# Fitting a minibinder to a mismatch repair endonuclease

How can a small protein cover exposed aromatic rings while accommodating the charges around them? This site sets tryptophans and phenylalanines among lysine, arginine and acidic side chains, so a binder must offer nonpolar surface without stranding polar groups. The target is the DNA mismatch endonuclease of very short patch repair from Erythrobacter sp. EC-HK427, or possibly one domain of it.

Target sequence: MSGIRDRDTAPEMLIRSGLHRMGFRYRLHDKKLPGRPDLVFPSRRAAIEVRGCFWHGHDCNLFRWPGTRPEFWRRKISTNIARDARNRNALLNAGWRLAEVWECQLKGRERQALEPVLQQLREFLEGDARHLVLGKDRTVDSHI

Starting sequence of the 63-residue binder: QVDPEEYVRQIFIHDREEIAAMLRRDPSEAGARALFDRVVPPGDPDAEAVWEAFLARFQRAAQ

Predicted starting complex, target first:
């Protein structure tokens, strides 16, 4: 046990192995669902996405605009953000429950301990919440 | 009008841990493909233009 280190393990793998140890079973990257969610729990009608903060334009310390080709990267990241929103809405509208875990939850200076992250995901899977976001939620814009 | 080397550089910066894990587990071309398909967002129209540059860099890192 003391020889297992999580500092060199990708956030998606930390979540997969952690949930598996807790007794959860899942399908990976189900092509039948919008966005091919990383983890799919059919019996619970739930999915978990682990989002890379750079590729999905997250407002956090892991995101920085590349120094070259600024128009290309702005278009690329904006397109990814729009596709994320469309896929999320399609999943929710189809009756799926969705948890989104931002990479910075398990990587970088703002990372959380793994066990609390896993417990929040367990509670999501075992409960009935429709949508959970772990990390700063960029879908909350202005409102009244 | 993607620059494949620039795109791959961003992959190796931002997905470093996943790359290292795959190099330990399966440094073959099949391993490279599985990793690439996971780290490049689904439906990215630039993916196939970037693949050969990614594979070349992955193979150098495997040596």
């Amino acid at each position: 046990m003391s020889g297992i280190r999580d500092r060199d393990t990708a956030p998606e793998m930390l979540i997969r192995s952690g949930l598996h140890r807790m007794g959860f079973r899942y399908r990976l990257h189900d092509k039948k669902l919008p966005g091919r969610p990383d983890l799919v729990f059919p019996s619970r009608r739930a999915a978990i996405e682990v989002r890379g903060c750079f590729w999905h334009g997250h407002d956090c310390n892991l995101f920085r605009w590349p120094g070259t080709r600024p128009e290309f990267w702005r278009r690329k990241i904006s397109t990814n953000i729009a596709r994320d929103a469309r896929n999320r809405n399609a999943l929710l509208n189809a009756g799926w429950r969705l948890a989104e875990v931002w990479e910075c939850q398990l990587k970088g200076r703002e990372r959380q301990a793994l066990e609390p992250v896993l417990q929040q995901l367990r509670e999501f899977l075992e409960g009935d919440a429709r949508h959970l976001v772990l990390g700063k939620d960029r879908t909350v814009d202005s409102h009244i | 009008q993607v620059d494949p080397e620039e795109y791959v550089r961003q992959i190796f910066i931002h997905d470093r841990e996943e790359i290292a894990a795959m190099l330990r587990r399966d440094p073959s071309e099949a391993g490279a493909r599985a990793l690439f398909d996971r780290v490049v967002p689904p439906g990215d129209p630039d993916a196939e233009a970037v693949w050969e540059a990614f594979l070349a860099r992955f193979q150098r890192a495997a040596q």

All structures and binding outcomes here are computed estimates, and none has been measured. Each variant is compared with its parent, the best design up to that point.

## The loop after helix 2 and the middle of helix 1

Does Pro45→Glu reduce the binder's affinity for the target?

Yes, predicted affinity drops sharply. Binder Pro45 lies in a loop and only grazes target Lys76. A glutamate might seem a natural partner for that lysine, but the variant has no reliable modelled pose. Proline restricts the backbone, so it may matter by shaping the loop for its acidic neighbors, Asp44 and Asp46.

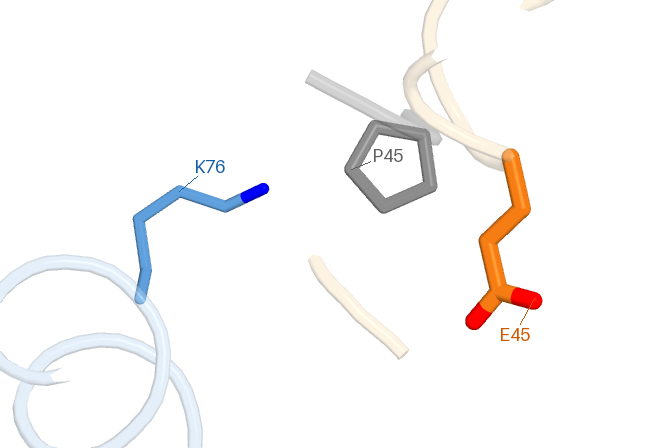
Pro45→Glu is overlaid on the parent's pose near target Lys76, with the old side chain in gray, the new one in orange and target residues in blue. Only one of the repeated predictions is pictured each time, with dashes for its possible hydrogen bonds; the description keeps to bonds found in a majority of the models.

What is the verdict on Asp44→Trp: tighter, looser or the same binding?

Much looser, by prediction. In the parent, binder Asp44 rests against target Lys76 and forms a salt bridge with it. Tryptophan removes the charge and adds a bulky ring to the loop. Either could be costly, though the variant's placement is too uncertain to say which.

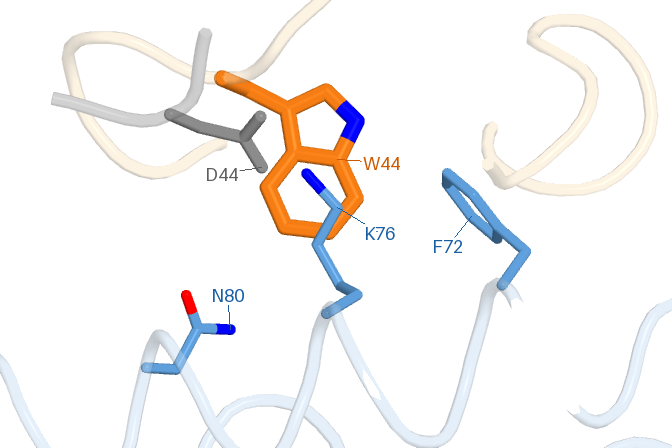
Asp44→Trp is overlaid on the parent's pose beside target Phe72, Lys76 and Asn80.

Is the His14→Tyr variant a stronger binder than the parent?

No, it is predicted to be far weaker. Binder His14, in helix 1, packs against target Phe54 and makes a backbone hydrogen bond to Lys107. Tyrosine keeps these contacts, adds packing against target Cys53, Trp55, Leu62 and Glu103, and hydrogen-bonds to Glu103 and the Cys53 backbone. The contacts do not explain the loss, a reminder that touching more of the target need not mean fitting it better.

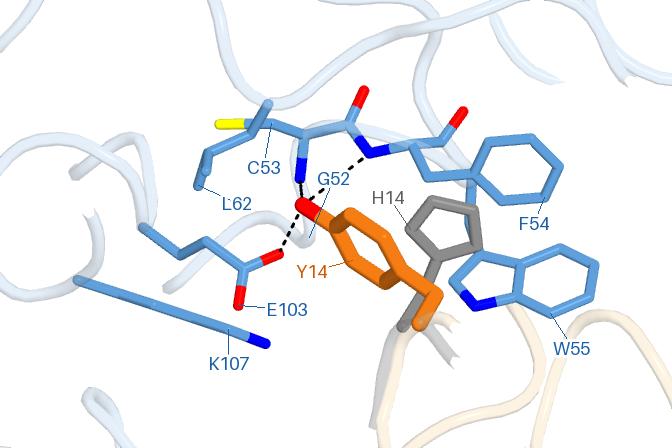
His14→Tyr is shown among target Cys53, Phe54, Trp55, Leu62, Glu103 and Lys107.

Does Asp44→Ile reduce affinity?

Yes, computed affinity falls steeply, and no dependable pose emerges. Isoleucine is much smaller than tryptophan but equally unable to form a salt bridge with target Lys76. Excess bulk alone therefore seems an unlikely account of this binder position's sensitivity.

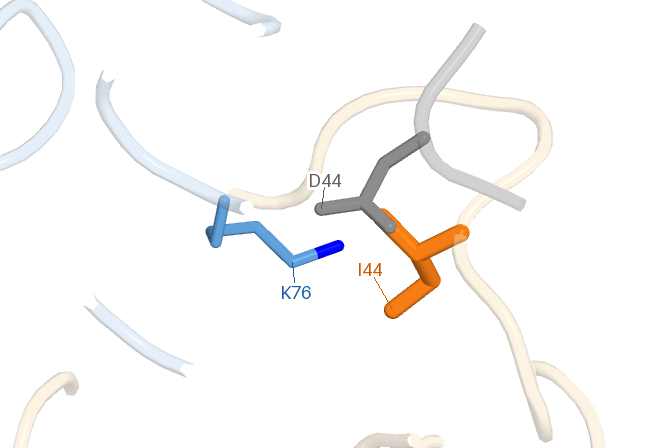
Asp44→Ile is overlaid on the parent's pose next to target Lys76.

Does His14→Arg make binding tighter, looser or the same?

Far looser, in the prediction. Arginine retains the packing on target Phe54 and the backbone bond to Lys107. Elsewhere, binder Tyr7 gains contact with target Lys76, and binder Arg9 hydrogen-bonds to target Thr68. Binder Asp15 gives up its hydrogen bond to target Trp55 and gains a salt bridge with Lys107. The long, charged side chain may unsettle its surroundings, but these mixed changes offer no clear cause.

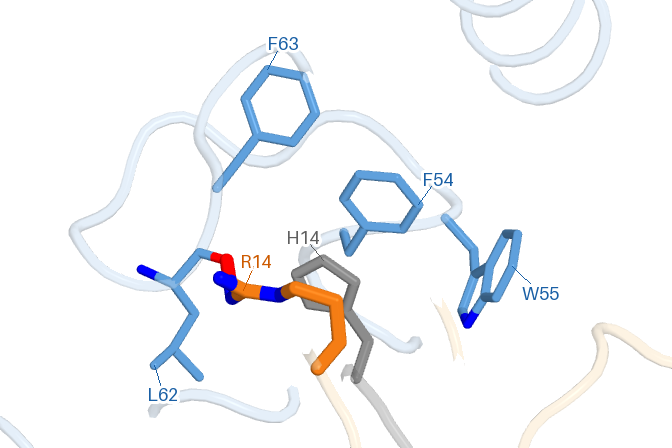
His14→Arg is shown with target Phe54, Trp55, Leu62 and Phe63.

Is the His14→Asn variant stronger than the parent?

Yes, it is predicted to be stronger. Like histidine, asparagine touches target Phe54 and bonds through the backbone to Lys107, so the contacts do not reveal the advantage. Its compact, neutral amide may simply sit more comfortably here. His14→Asn is carried forward in the new parent.

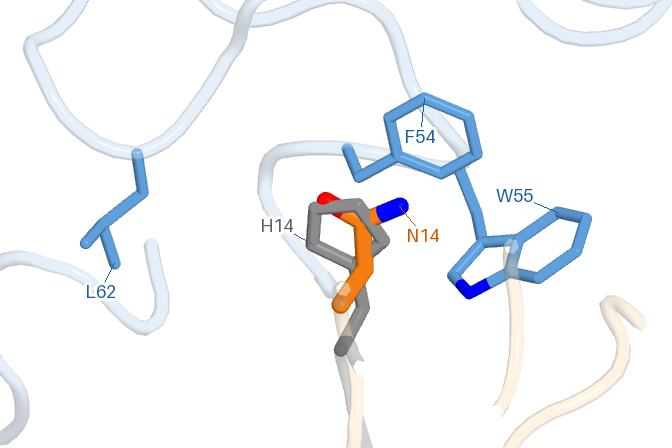
His14→Asn is shown beside target Phe54, Trp55 and Leu62.

## The aromatic patch and the rim of the interface

Does Gln10→Phe reduce affinity?

Yes, predicted affinity decreases greatly. Binder Gln10, in helix 1, nestles against target Phe54, Pro66 and Trp73. Such neighbors might seem to invite another ring, yet the variant cannot be positioned with confidence. A plausible reading is that slender, flexible glutamine fits where a broad, rigid ring does not.

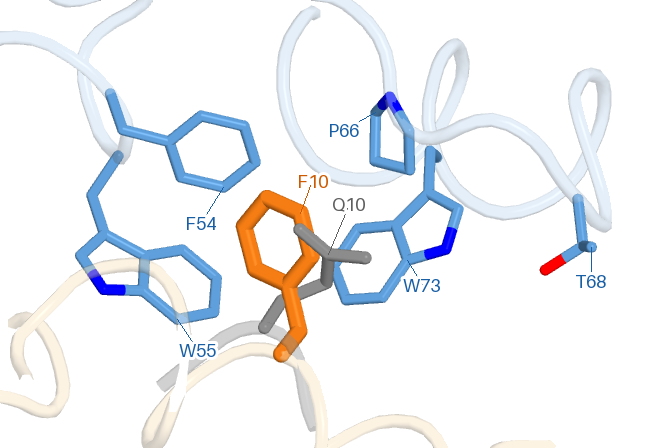
Gln10→Phe is shown among target Phe54, Trp55, Pro66, Thr68 and Trp73.

What is the verdict on Val2→Ile: tighter, looser or the same?

Looser, according to the computation. Binder Val2 sits in the N-terminal loop and leans on target Phe72. Isoleucine leans on the same ring, and its extra carbon finds no new partner. The contacts leave the decline unexplained.

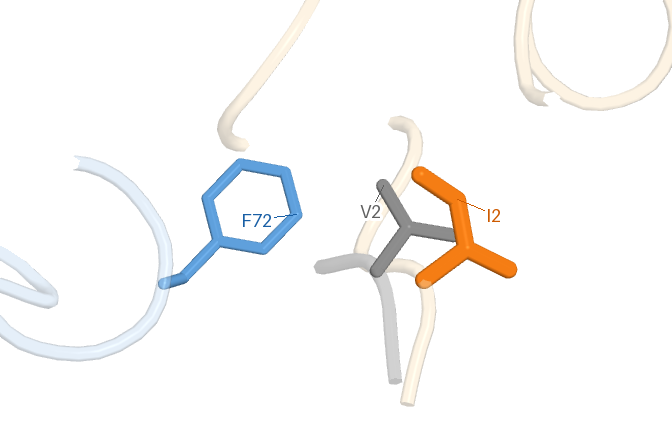
Val2→Ile is shown against target Phe72.

Is the Asp44→Glu variant stronger than the parent?

No, it is expected to be much weaker, and its binding pose is unresolved. Glutamate preserves the negative charge that binder Asp44 presents to target Lys76, but carries it one methylene farther out. Since tryptophan and isoleucine also fare poorly, the position appears to need aspartate's short reach as well as its charge.

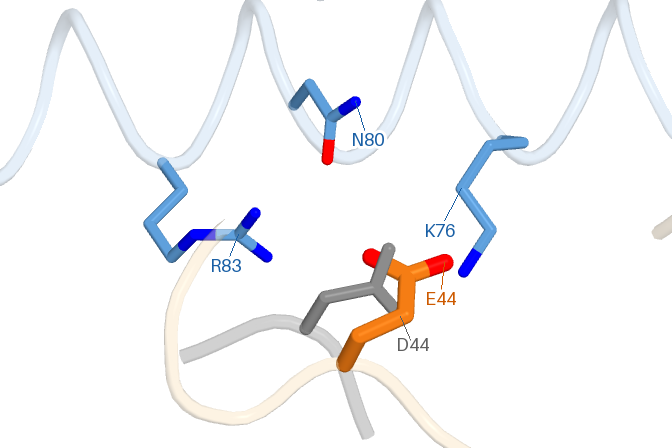
Asp44→Glu is overlaid on the parent's pose near target Lys76, Asn80 and Arg83.

Does Arg25→Gln reduce affinity?

Yes, modelled affinity falls a long way. Binder Arg25, late in helix 1, only brushes target Ile4 and Arg7, and the glutamine variant yields no trustworthy pose. Such light contact does not account for so large an effect. The positive charge may help near the target's Asp6 and Asp8, or it may support the binder's own fold.

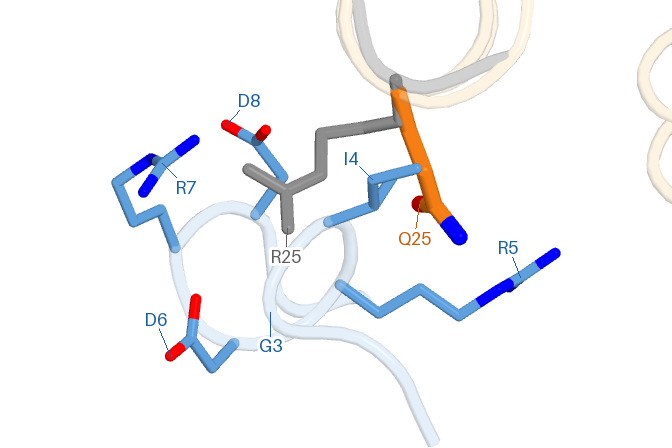
Arg25→Gln is overlaid on the parent's pose alongside the target stretch from Gly3 to Asp8.

## Beside target Phe54, Trp55 and Glu103

Does Asp15→Tyr make binding tighter, looser or the same?

Tighter, by prediction. Binder Asp15, in helix 1, hydrogen-bonds to target Trp55, and in the starting design it lies close to the like charge of Glu103. Tyrosine keeps a hydrogen bond to Trp55, adds one to Glu103 and packs against both. The likely benefit is that a neutral ring with a hydroxyl can cover the tryptophan and partner the glutamate without repelling it.

Other contacts shift too. Binder Glu6 now packs on target Thr68, binder Arg38 meets target Met13, and binder Val39 makes a backbone hydrogen bond to target Trp55. Binder Asp3 loses its salt bridge with target Arg69, and binder Pro41 leaves target His56. Asp15→Tyr is kept, so the parent now carries His14→Asn + Asp15→Tyr.

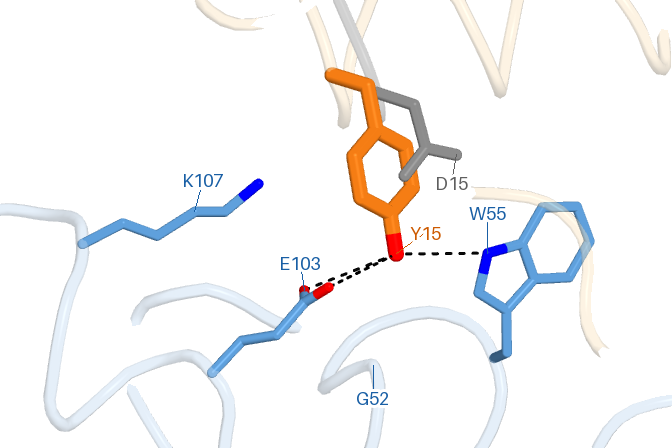
Asp15→Tyr is shown with target Gly52, Trp55, Glu103 and Lys107.

Is the Asn14→Thr variant stronger than the parent?

No, its computed binding is far weaker. Threonine maintains the contacts with target Phe54 and Lys107, but packing is lost between binder Glu6 and target Thr68, binder Tyr15 and target Glu103, and binder Val40 and target Trp55. Being small and polar is apparently not enough at position 14. Threonine branches next to the backbone, which may alter how the helix settles on the target.

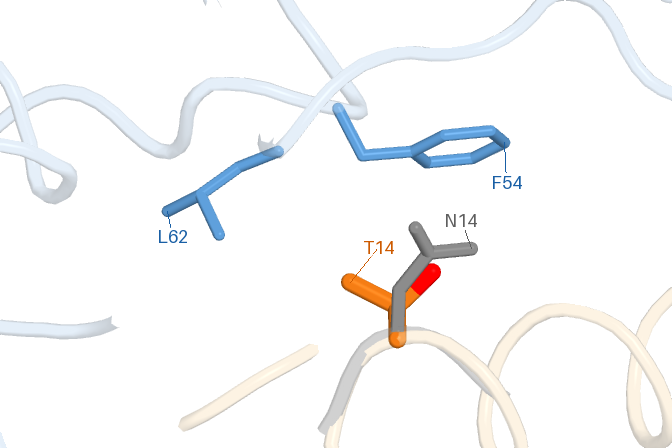
Asn14→Thr is shown near target Phe54 and Leu62.

## From target Lys76 across to Phe54

Does Asp44→Glu reduce affinity in the parent that carries Tyr15?

Yes, predicted affinity again decreases sharply. This time the variant has a pose, and glutamate keeps the salt bridge with target Lys76. The changes appear at the binder's N-terminal end, where Gln1 loses its backbone hydrogen bond to target Arg69, Val2 leaves target Phe72, and Arg9 loses its hydrogen bond to target Thr68. Binder Asp3 regains its salt bridge with target Arg69. Accommodating the longer acid may shift the binder, so a preserved salt bridge does not guarantee a preserved fit.

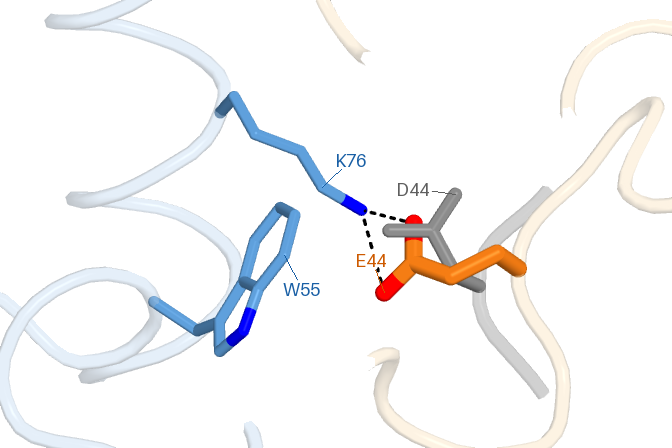
Asp44→Glu is shown with target Trp55 and Lys76.

What is the verdict on Tyr7→Met: tighter, looser or the same?

Much looser, as modelled. Binder Tyr7, in helix 1, packs against target Trp55, Phe72, Trp73 and Lys76, and methionine reaches the same residues. However, binder Gln1, Val2 and Arg9 again lose their contacts with target Arg69, Phe72 and Thr68, respectively, while the Asp3 salt bridge returns. A flat, rigid ring probably braces this aromatic cluster better than a flexible chain can.

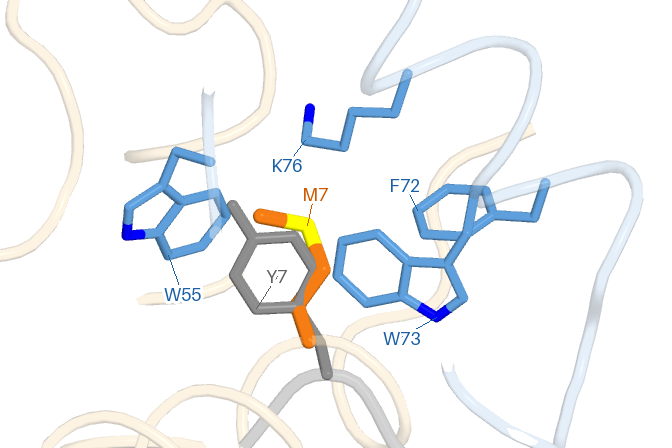
Tyr7→Met is shown among target Trp55, Phe72, Trp73 and Lys76.

Is the Glu6→Asp variant stronger than the parent?

No, the two are predicted to be about equivalent. Binder Glu6, early in helix 1, hydrogen-bonds to target Thr68 and Trp73 and packs against both, as well as Arg69. Aspartate keeps the hydrogen bonds and the Arg69 contact but gives up the other packing. This suggests that the carboxylate matters more here than the chain carrying it. The parent retains Glu6.

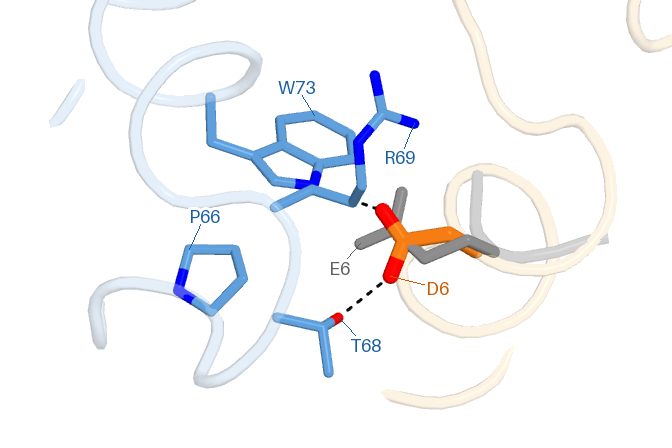
Glu6→Asp is shown with target Pro66, Thr68, Arg69 and Trp73.

Does Asn14→Lys reduce affinity?

Yes, expected affinity is far lower. Lysine preserves the packing on target Phe54 and the backbone bond to Lys107. However, binder Tyr7 pulls away from target Phe72 and Trp73, and binder Gln1 loses its bond to target Arg69, which pairs with binder Asp3 instead. As with arginine, a long, positive side chain at position 14 seems to disturb contacts elsewhere along the helix.

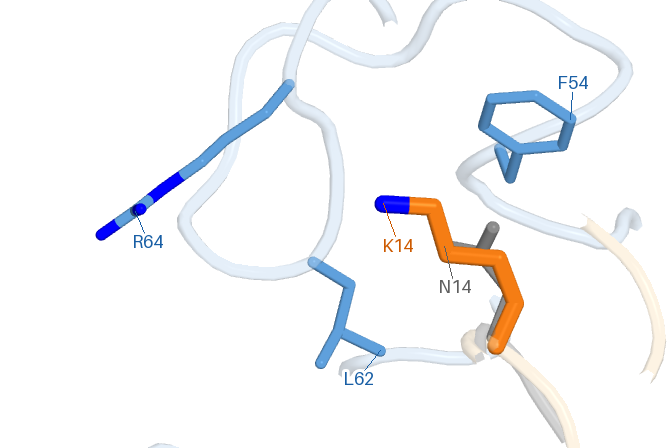
Asn14→Lys is shown near target Phe54, Leu62 and Arg64.

## The whole interface

The best design overall carries His14→Asn + Asp15→Tyr. It is predicted to bind far better than the starting design, and its interface is modelled with confidence.

Final sequence: QVDPEEYVRQIFINYREEIAAMLRRDPSEAGARALFDRVVPPGDPDAEAVWEAFLARFQRAAQ

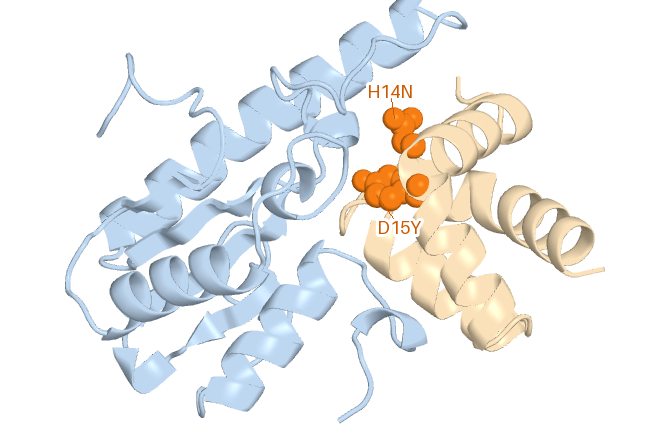
The final complex is shown with the target in pale blue, the binder in pale orange and the side chains that differ from the start as orange spheres.

The predictions favor a binder whose first helix lies across the target's aromatic patch with closely matched side chains. They favor an aromatic ring at binder position 7, against target Trp55, Phe72 and Trp73, and a slim glutamine at 10, against Phe54, Pro66 and Trp73. Position 14 does best with asparagine's compact amide beside target Phe54, and position 15 with a tyrosine that both packs and hydrogen-bonds to target Trp55 and Glu103. At position 6, either acid can accept hydrogen bonds from target Thr68 and Trp73.

Around that core, the predictions favor a short acid at binder position 44 facing target Lys76, with Pro45 beside it. They also favor keeping binder Val2 on target Phe72 and retaining binder Arg25, which forms a salt bridge with target Asp8 in the final model.

The computed outcomes argue against phenylalanine at binder position 10, methionine at 7, and bulky, positive or beta-branched residues at 14. They also discourage an acid at 15, close to target Glu103, and any lengthening or neutralizing of the acid at 44.